# Designing a nanobody against the chaperone FimC

The target was FimC from Chromobacteriaceae, a member of a chaperone family that escorts pilus subunits through the bacterial periplasm. The binder was a 124-residue nanobody, numbered here sequentially rather than by an antibody scheme.

Target sequence: MKQAVWRGALALAIAGSAWTGAASAGVVVSGTRVVYKAEDREVTVKVNNPGKEPSLVQVWADKGNEKSVPDTADAPFLIMPPIFRVDPAKGQTLRLTFTGADLPKERESVFWLNVLDVPPLPKAASEQRNFMQVAFRSRIKLFYRPVGLPGTPDEAADKLSWSLLPQAGGKGYMLRASNQAAYHVSLNRAVLLVGKHEYETDGGMVPPGGSHDFALKDLKLKPEGALKLNYESINDYGAPVAHSISLAH

Starting nanobody: QVQLVESGGGSVQAGGSLRLSCAASGSISSILAMAWFRQAPGKGREGVAVIAFLATYADAVKGRFTISQDNAKNTLYLQMNSLKPEDTAMYYCAALTSDSYSGDLFTPKAYDYWGQGTQVTVSS

Predicted structure:
């Protein structure tokens, strides 16, 4: 588990090292998610430019359409400013205001904040040797959290219900996580331990009152014996939280 | 050294359409963003639409106006549909070329080159 996380991070770092060698880092958003509590009049998000070049930044929010653009933004938030330039070592504070849409009062809703970073073209690219308009788009979860929801987000992560199921077409097995809480539960990964062997999933999110299926890589045969599941959730602050349970067979 | 010349203004009845053009010339490769602003009598200049990598609009015109550009002709456009009397204003094309500006691009001070303006009048 720790080595798999390290290898995953190292693989991203190797890919990042390749593009880091080609370009300076773009803008950085403070935090990996935004929680908008219904009692707040606004929420702020800080965008910083730790790089050496100025960046042009465009921001908008959507309901889940990954192909959204500012003109097709459909989340019920006003974001100010929607387009700005930020110089090196400077930052811009975004102000998010809920526009009063009729959302469920008994469970959290999810939206996505898009931050599009357009750094200036390198001189070589402007001479058409390496021309490519490169824009870096971050999609950050934006949770709308009504007043007075039962329990806590951390309890929701602890209380997930898990089932081991066969995949259709003989493609092996999957884990189903069911979430009876009022909060979304984001997972980095889950690892099923079958004797001496480990089988892991990709990440995902389990909506309140719903479920999510996680395919198990490389598990083809029905497991026998005691099963243990380790999974890693992500809390409101973006920190990983480990969980360990025994899985009924 | 950028010159901007607007055209396409005029009078139209409410519900009508107009298309504004802004021809850019000079050192146009230095342009980082372009925008349309408008000024109604007795008011300051307000941003209407900004285009850089993607287009962004003021709330009052979203869904009715479309900003676009034709790089082959070095021309910025504003297609204005479903016009209302409150759209009556002098419309200005603006270009940002300065490397030193930092902040909101819906602000007139972000732009260092301006056209002379073209009048749009929408009657009831």
């Amino acid at each position: 588990m720790k080595q798999a996380v390290w290898r995953g991070a190292l693989a991203l770092a190797i890919a990042g090292s390749a593009w880091t060698g080609a370009a300076s880092a773009g803008v950085v958003v403070s935090g990996t998610r935004v929680v908008y509590k219904a009692e707040d009049r606004e929420v702020t998000v800080k965008v910083n430019n730790p790089g050496k070049e100025p960046s042009l930044v465009q921001v908008w929010a959507d309901k889940g359409n990954e192909k959204s653009v500012p003109d097709t933004a459909d989340a019920p938030f006003l974001i100010m400013p929607p387009i700005f330039r930020v110089d090196p070592a400077k930052g811009q504070t975004l102000r998010l205001t809920f526009t009063g849409a009729d959302l469920p009062k008994e469970r959290e809703s999810v939206f996505w904040l898009n931050v599009l970073d357009v750094p200036p073209l390198p001189k070589a690219a402007s001479e058409q040797r390496n021309f490519m308009q490169v824009a870096f788009r971050s999609r950050i979860k934006l949770f709308y959290r009504p007043v007075g929801l039962p329990g806590t987000p951390d309890e929701a992560a602890d209380k997930l219900s898990w089932s081991l199921l066969p995949q259709a077409g003989g493609k092996g097995y999957m884990l189903r996580a069911s979430n009876q809480a009022a909060y979304h539960v984001s997972l980095n990964r889950a690892v099923l331990l079958v004797g001496k062997h480990e089988y892991e999933t990709d990440g995902g999110m389990v909506p309140p009152g719903g479920s999510h299926d996680f395919a198990l890589k490389d598990l083809k045969l029905k497991p026998e014996g005691a099963l243990k599941l380790n999974y890693e959730s992500i809390n409101d602050y973006g920190a990983p939280v480990a969980h360990s349970i025994s899985l009924a067979h | 050294q950028v010159q901007l010349v607007e055209s396409g203004g005029g009078s139209v009845q409410a519900g009508g359409s107009l298309r504004l053009s802004c021809a850019a010339s000079g050192s146009i490769s230095s342009i980082l963003a372009m925008a349309w602003f408008r000024q109604a009598p007795g008011k300051g200049r307000e941003g209407v639409a900004v285009i850089a990598f993607l287009a962004t609009y003021a709330d009052a015109v979203k869904g009715r106006f479309t900003i676009s550009q034709d790089n082959a002709k070095n021309t910025l456009y504003l297609q204005m549909n479903s016009l209302k009397p409150e759209d009556t204003a002098m419309y200005y094309c603006a270009a940002l070329t300065s490397d030193s500006y930092s902040g909101d691009l819906f602000t007139p001070k972000a732009y260092d080159y301006w056209g002379q303006g073209t009048q749009v009048t929408v009657s009831s």

The site lay largely on the target's strands. The nanobody's CDR2 loop covered a mostly nonpolar surface including target Leu56, Trp60, Pro70, Leu116 and Val118, and hydrogen-bonded to Gln58. Its CDR3 loop ran alongside target Pro81 to Arg85. All structures and binding changes described here were computed, not observed in experiments.

Each design introduced mutations into the current lead, initially the starting nanobody, and was compared with it.

## Design 1: Leu32Gln

Leu32, in the binder's CDR1, only grazed target Arg85. Replacing it with glutamine gave a design that ranked higher and became the current lead. Gln32 formed a hydrogen bond to Arg85, while binder Phe53 lost contact with target Gln133. The amide probably suited this position because it can accept a hydrogen bond from arginine, which leucine's side chain cannot.

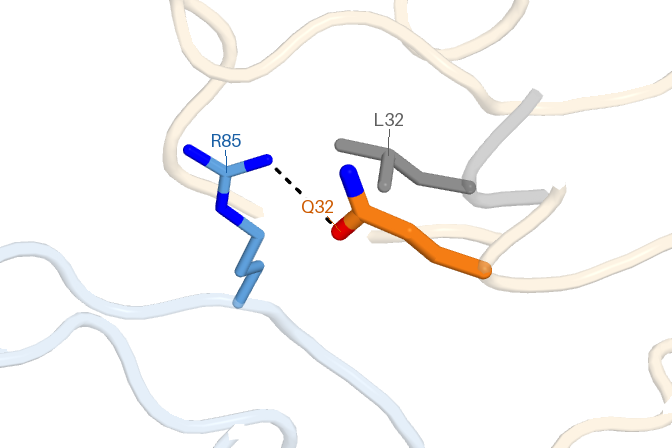
Leu32Gln beside target Arg85, with the old side chain in gray, the new one in orange and the target in blue. Each close-up shows one of several predicted models, with close polar atoms joined by dashes; the text goes by what most predictions agree on, which may be fewer bonds.

## Design 2: Ser102Ala

This CDR3 mutation removed a hydroxyl that bonded to the backbone of target Arg85. The ranking hardly moved, and serine was retained. Ala102 packed against Arg85, and the loop's backbone bonds to that residue shifted from Ser98 and Asp99 to Thr97 and Ser100. The loop apparently had alternative ways to hold the arginine.

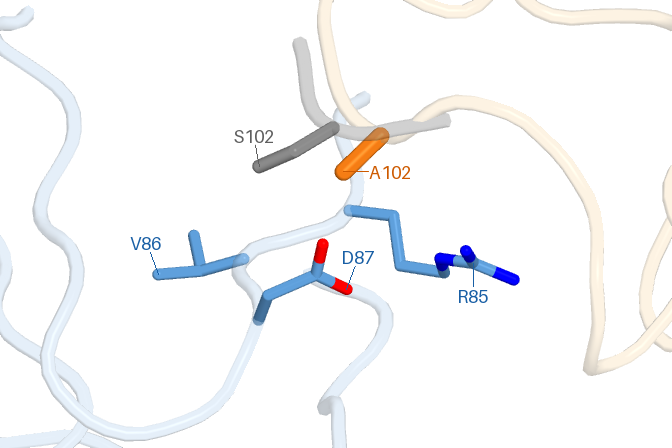
Ser102Ala with target Arg85, Val86 and Asp87.

## Design 3: Leu54Phe

In CDR2, Leu54 lay against target Trp60, Pro70 and Leu116, with its backbone bonded to Gln58. The phenylalanine variant ranked better and took over as the current lead. Phe54 preserved those contacts and also reached Val69, suggesting that the larger ring filled this hydrophobic patch more completely. Elsewhere, binder Ser102 gained a bond to the backbone of target Asp87, and binder Tyr57 eased away from target Asp71.

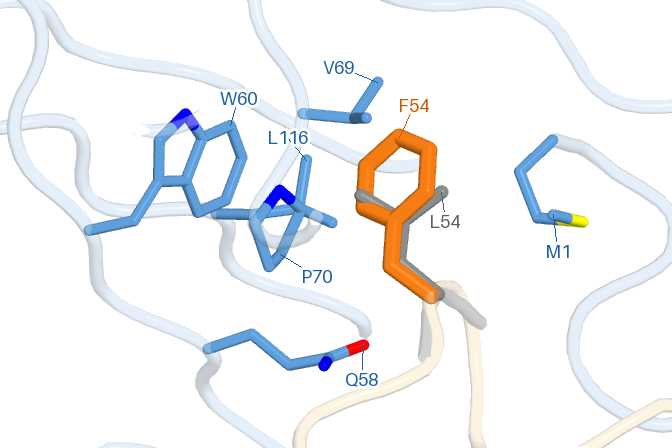
Leu54Phe among target Met1, Gln58, Trp60, Val69, Pro70 and Leu116.

## Design 4: Ala52Gly/Tyr57His

Both mutations fell in CDR2, where Ala52 rested on target Leu56 and Tyr57 now only brushed target Asp71. The pair ranked higher, and both were carried forward. His57 hydrogen-bonded to Asp71, whereas Gly52 made only slight contact with Leu56, Gln58 and Ile83. Binder Leu105 also lost its packing on Leu56. Histidine may have been a better partner for the carboxylate, or glycine may have let the loop settle, but neither mutation was tested alone.

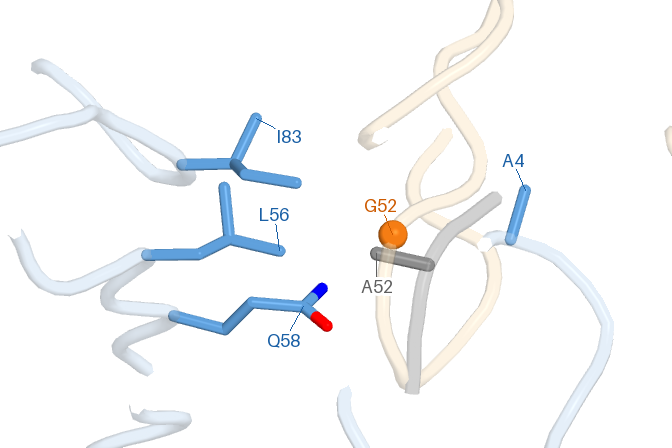
Ala52Gly near target Ala4, Leu56, Gln58 and Ile83.

## Design 5: Tyr101His

Tyr101 of CDR3 took part in a backbone hydrogen bond with target Arg85. With histidine there, the design ranked about level with the current lead and was set aside. His101 scarcely met Arg85 or Asp87. Binder Thr97 and Ser100 gained bonds to Arg85 as Asp99 and Ser102 lost theirs, so gains and losses may have cancelled.

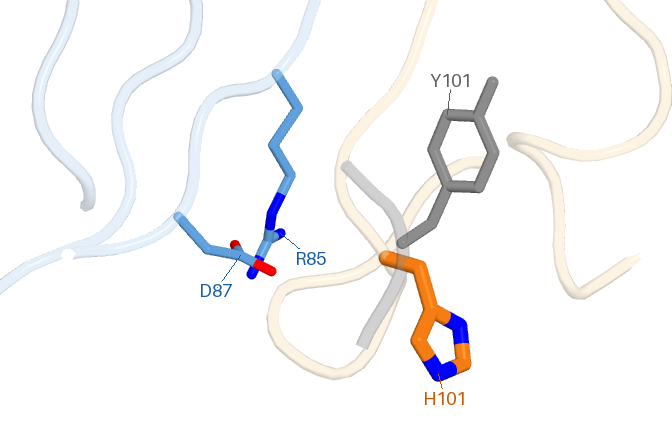
Tyr101His beside target Arg85 and Asp87.

## Design 6: Ser100Arg

The neighboring Ser100 lay at the margin of the interface, just within reach of target Arg85 and Asp87. Arginine left the ranking essentially unchanged and was not kept. It remained as peripheral as serine and formed no salt bridge with Asp87, which probably explains why the added charge mattered little.

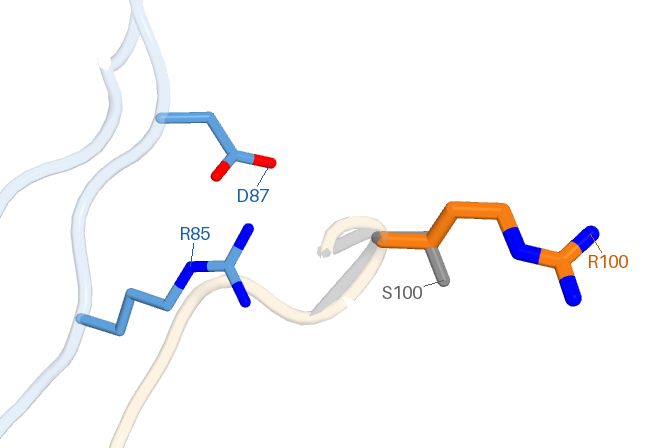
Ser100Arg near target Arg85 and Asp87.

## Design 7: Ile28Leu/Leu105Gly/Phe106Ala

Ile28 in CDR1 had no consistent target contact. In CDR3, Leu105 packed against target Ile83, Phe84 and Arg85 and bonded backbone to backbone with Ile83, while Phe106 covered Pro82 and Ile83. The triple mutant ranked far lower and was discarded. No reliable binding arrangement was predicted. Stripping two large hydrophobic side chains from the target strand was the likeliest cause, although the individual effects were not separated.

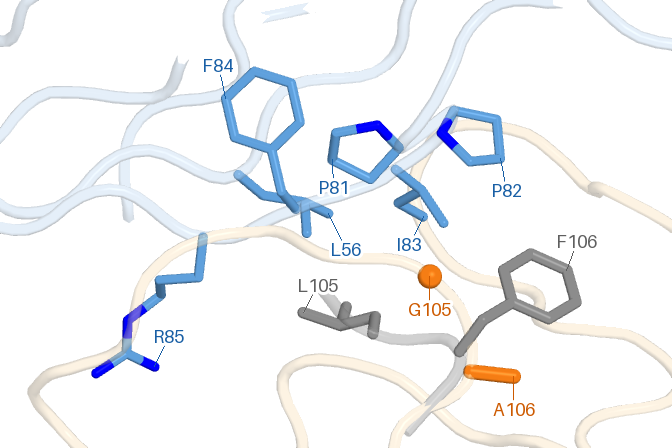
Leu105Gly/Phe106Ala, overlaid on the earlier design's pose, with target Leu56 and Pro81 to Arg85.

## Design 8: Ser30Leu/Phe54Val/Gly103Trp

These mutations spanned all three CDRs. Ser30 made no lasting contact, Phe54 occupied the target's Trp60 patch, and Gly103 shared a backbone hydrogen bond with target Arg85. Together they ranked far worse, leaving the current lead in place. The complex could not be modelled with confidence. Valine may have underfilled the patch, and tryptophan may have crowded the closely paired backbones, but no single mutation could be blamed.

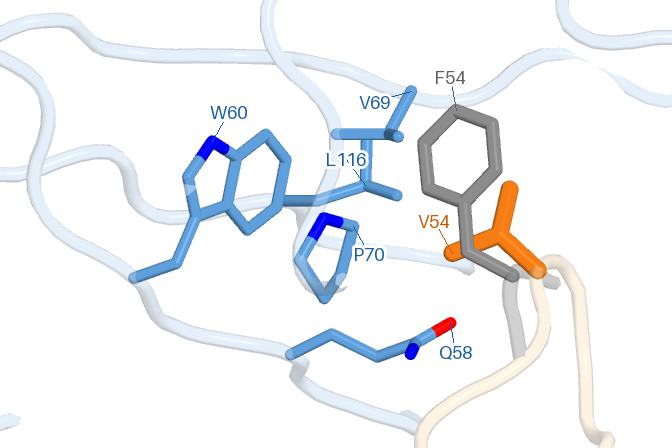
Phe54Val with target Gln58, Trp60, Val69, Pro70 and Leu116.

## Design 9: Val50Tyr

Val50, at the beginning of CDR2, sat against target Ile83. Tyrosine ranked far lower and was rejected. Here a single mutation was enough to leave the nanobody without a dependable predicted position on the target. The space next to Ile83, also approached by binder Leu105 and Phe106, was probably too tight for the ring.

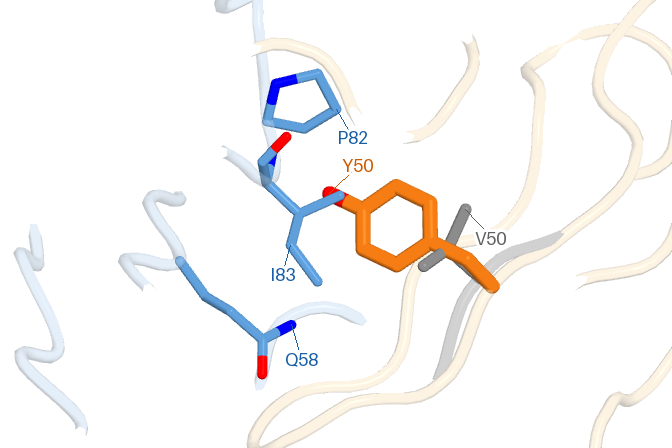
Val50Tyr, overlaid on the earlier design's pose, with target Gln58, Pro82 and Ile83.

## Design 10: Phe54Met

This mutation put a flexible chain in place of the binder ring that touched target Trp60, Val69, Pro70 and Leu116. The design ranked worse, so phenylalanine stayed. Met54 kept the backbone bond to Gln58 and most of the packing but lost Trp60, and extra contacts between binder His57 and target Asp71 did not compensate. Leucine had missed Val69 and methionine missed Trp60, so phenylalanine's advantage plausibly came from spanning both.

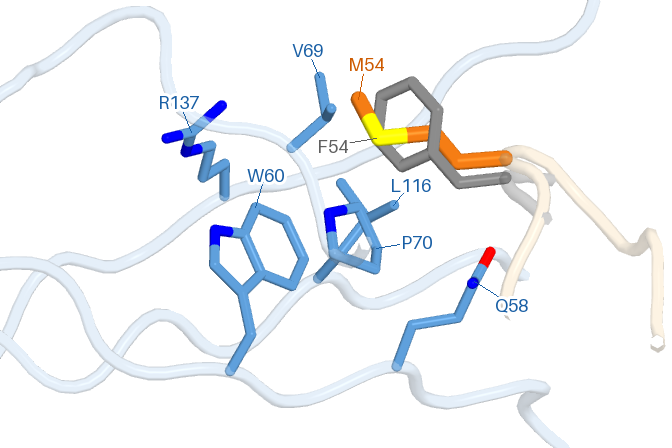
Phe54Met among target Gln58, Trp60, Val69, Pro70, Leu116 and Arg137.

## Design 11: Gly52Tyr/Gly103Ser

Two binder glycines gained side chains. Gly52 had lightly touched target Leu56, Gln58 and Ile83, and Gly103 had paired with the backbone of Arg85. The result ranked far below the current lead and was dropped. Yet Tyr52 packed on Leu56, Ile83 and Val118, and Ser103 kept its backbone bond while adding a bond to target Gln92. Binder Ser98, Asp99 and Ser102 lost their bonds to Arg85, but similar losses had been tolerated before. The contacts did not explain so large a fall; strain in either loop was one possibility.

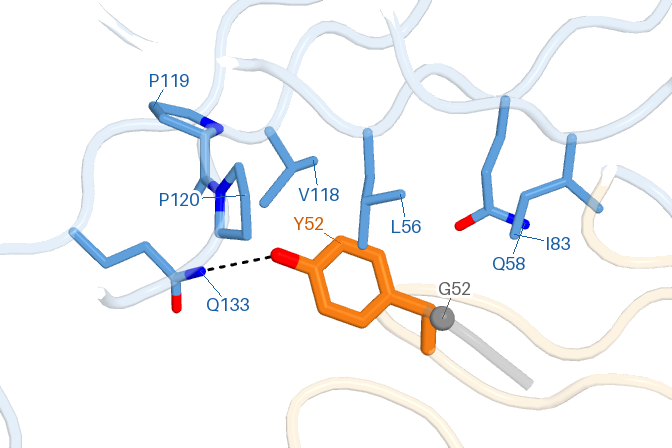
Gly52Tyr with target Leu56, Gln58, Ile83, Val118, Pro119, Pro120 and Gln133.

## Design 12: Asp59Gly

Asp59, at the far end of CDR2, made only glancing contact with target Leu78. The glycine variant ranked much the same and was not adopted. Gly59 had no consistent target contact, suggesting that this position contributed little with either residue.

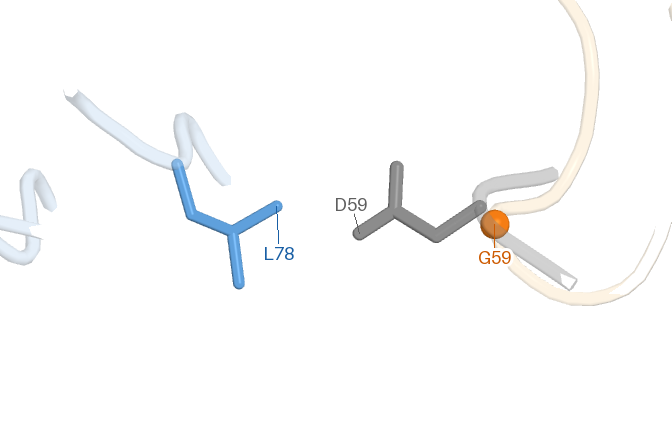
Asp59Gly near target Leu78.

## Design 13: Leu96His/Ser98Leu/Tyr101Asp

All three CDR3 positions lay near target Arg85. Leu96 grazed it, while Ser98 and Tyr101 engaged it through backbone hydrogen bonds. This combination ranked higher and became the current lead.

His96 both hydrogen-bonded to Arg85 and packed against it, Leu98 retained the backbone bond, and Asp101 made only faint contact. Binder Thr97 and Ser100 gained bonds to Arg85, while Asp99 and Ser102 lost their bonds to the target. A neutral histidine can accept a hydrogen bond and lie against an arginine, making His96 a plausible contributor, though the gain could be assigned only to the set.

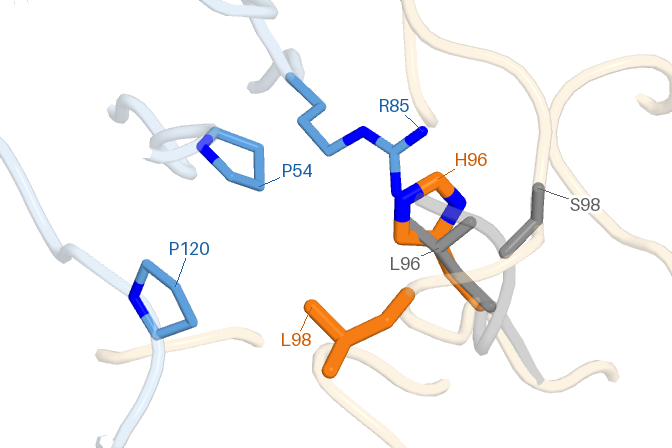
Ser98Leu and Leu96His with target Pro54, Arg85 and Pro120, the old binder overlaid on the new pose.

## Design 14: Ile28Thr

In the current lead, Ile28 of CDR1 now had a backbone hydrogen bond with Trp6, in the target's N-terminal helix. Threonine made no appreciable difference to the ranking, and isoleucine remained. Thr28 had no persistent target contact, so the bond to Trp6 appeared dispensable.

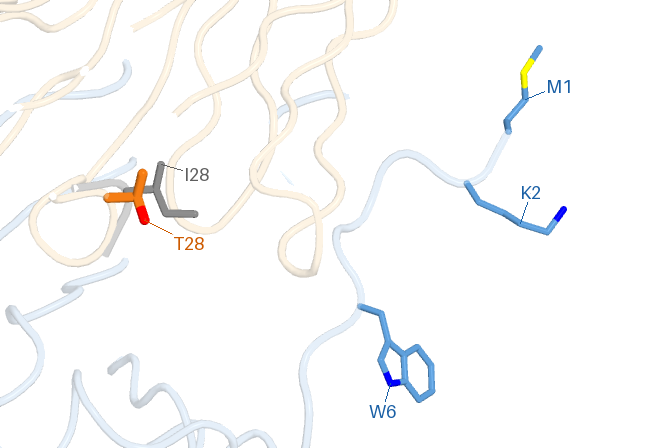
Ile28Thr near target Met1, Lys2 and Trp6.

## Design 15: Ile51Lys/Ala55Val

Within CDR2, Ile51 leaned on target Arg7, and Ala55 skimmed target Pro70 and Asp71. The double mutant ranked on a par with the current lead and was not retained. Lys51 lost the Arg7 contact, Val55 stayed marginal, and binder Thr56 no longer packed on target Ile83. These contacts probably added little to predicted binding.

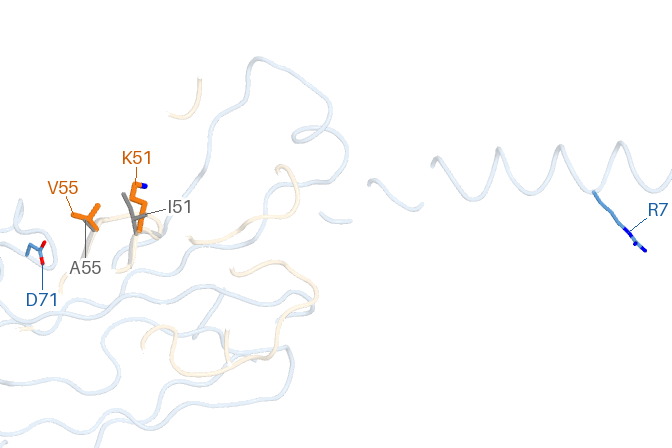
Ile51Lys/Ala55Val with target Arg7 and Asp71.

## The final design

Design 13 was the best overall, ranking far higher than the starting nanobody with a confidently predicted interface. It carried Leu32Gln/Ala52Gly/Leu54Phe/Tyr57His/Leu96His/Ser98Leu/Tyr101Asp.

Final nanobody: QVQLVESGGGSVQAGGSLRLSCAASGSISSIQAMAWFRQAPGKGREGVAVIGFFATHADAVKGRFTISQDNAKNTLYLQMNSLKPEDTAMYYCAAHTLDSDSGDLFTPKAYDYWGQGTQVTVSS

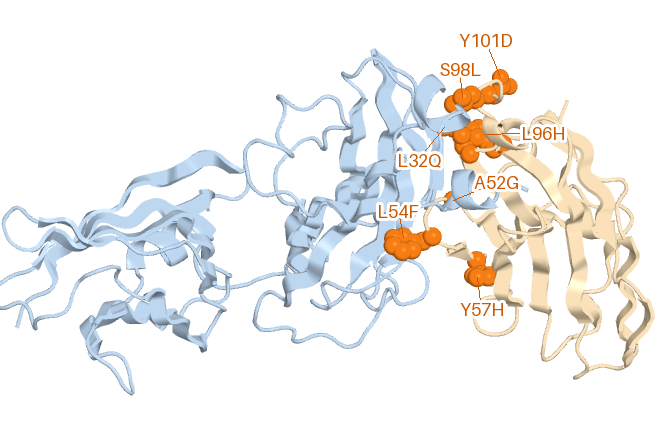
The final complex, with the target in pale blue, the nanobody in pale orange and the side chains that differ from the start as orange spheres.

## What this target asks of a binder

The predictions favored well-fitted hydrophobic side chains on the target's nonpolar surfaces. Binder position 54 did best with phenylalanine, which spanned target Trp60, Val69, Pro70 and Leu116, next to binder Phe53 on Leu116, Val118 and Ala135. Around target Ile83, the favored arrangement was a compact valine at binder position 50 and large hydrophobic residues at 105 and 106.

The target's charged residues suited hydrogen-bonding partners. Arg85 was met by binder Gln32, His96 and the CDR3 backbone, and Asp71 by binder His57. Of these side chains, only Gln32 was shown to help on its own. Binder positions 28, 51, 55, 59 and 100 to 102 tolerated the substitutions tried.

The predictions argued against a bulky ring at position 50 and, from combined mutations only, against trimming 105 and 106 or enlarging the glycines at 52 and 103, even when doing so added contacts.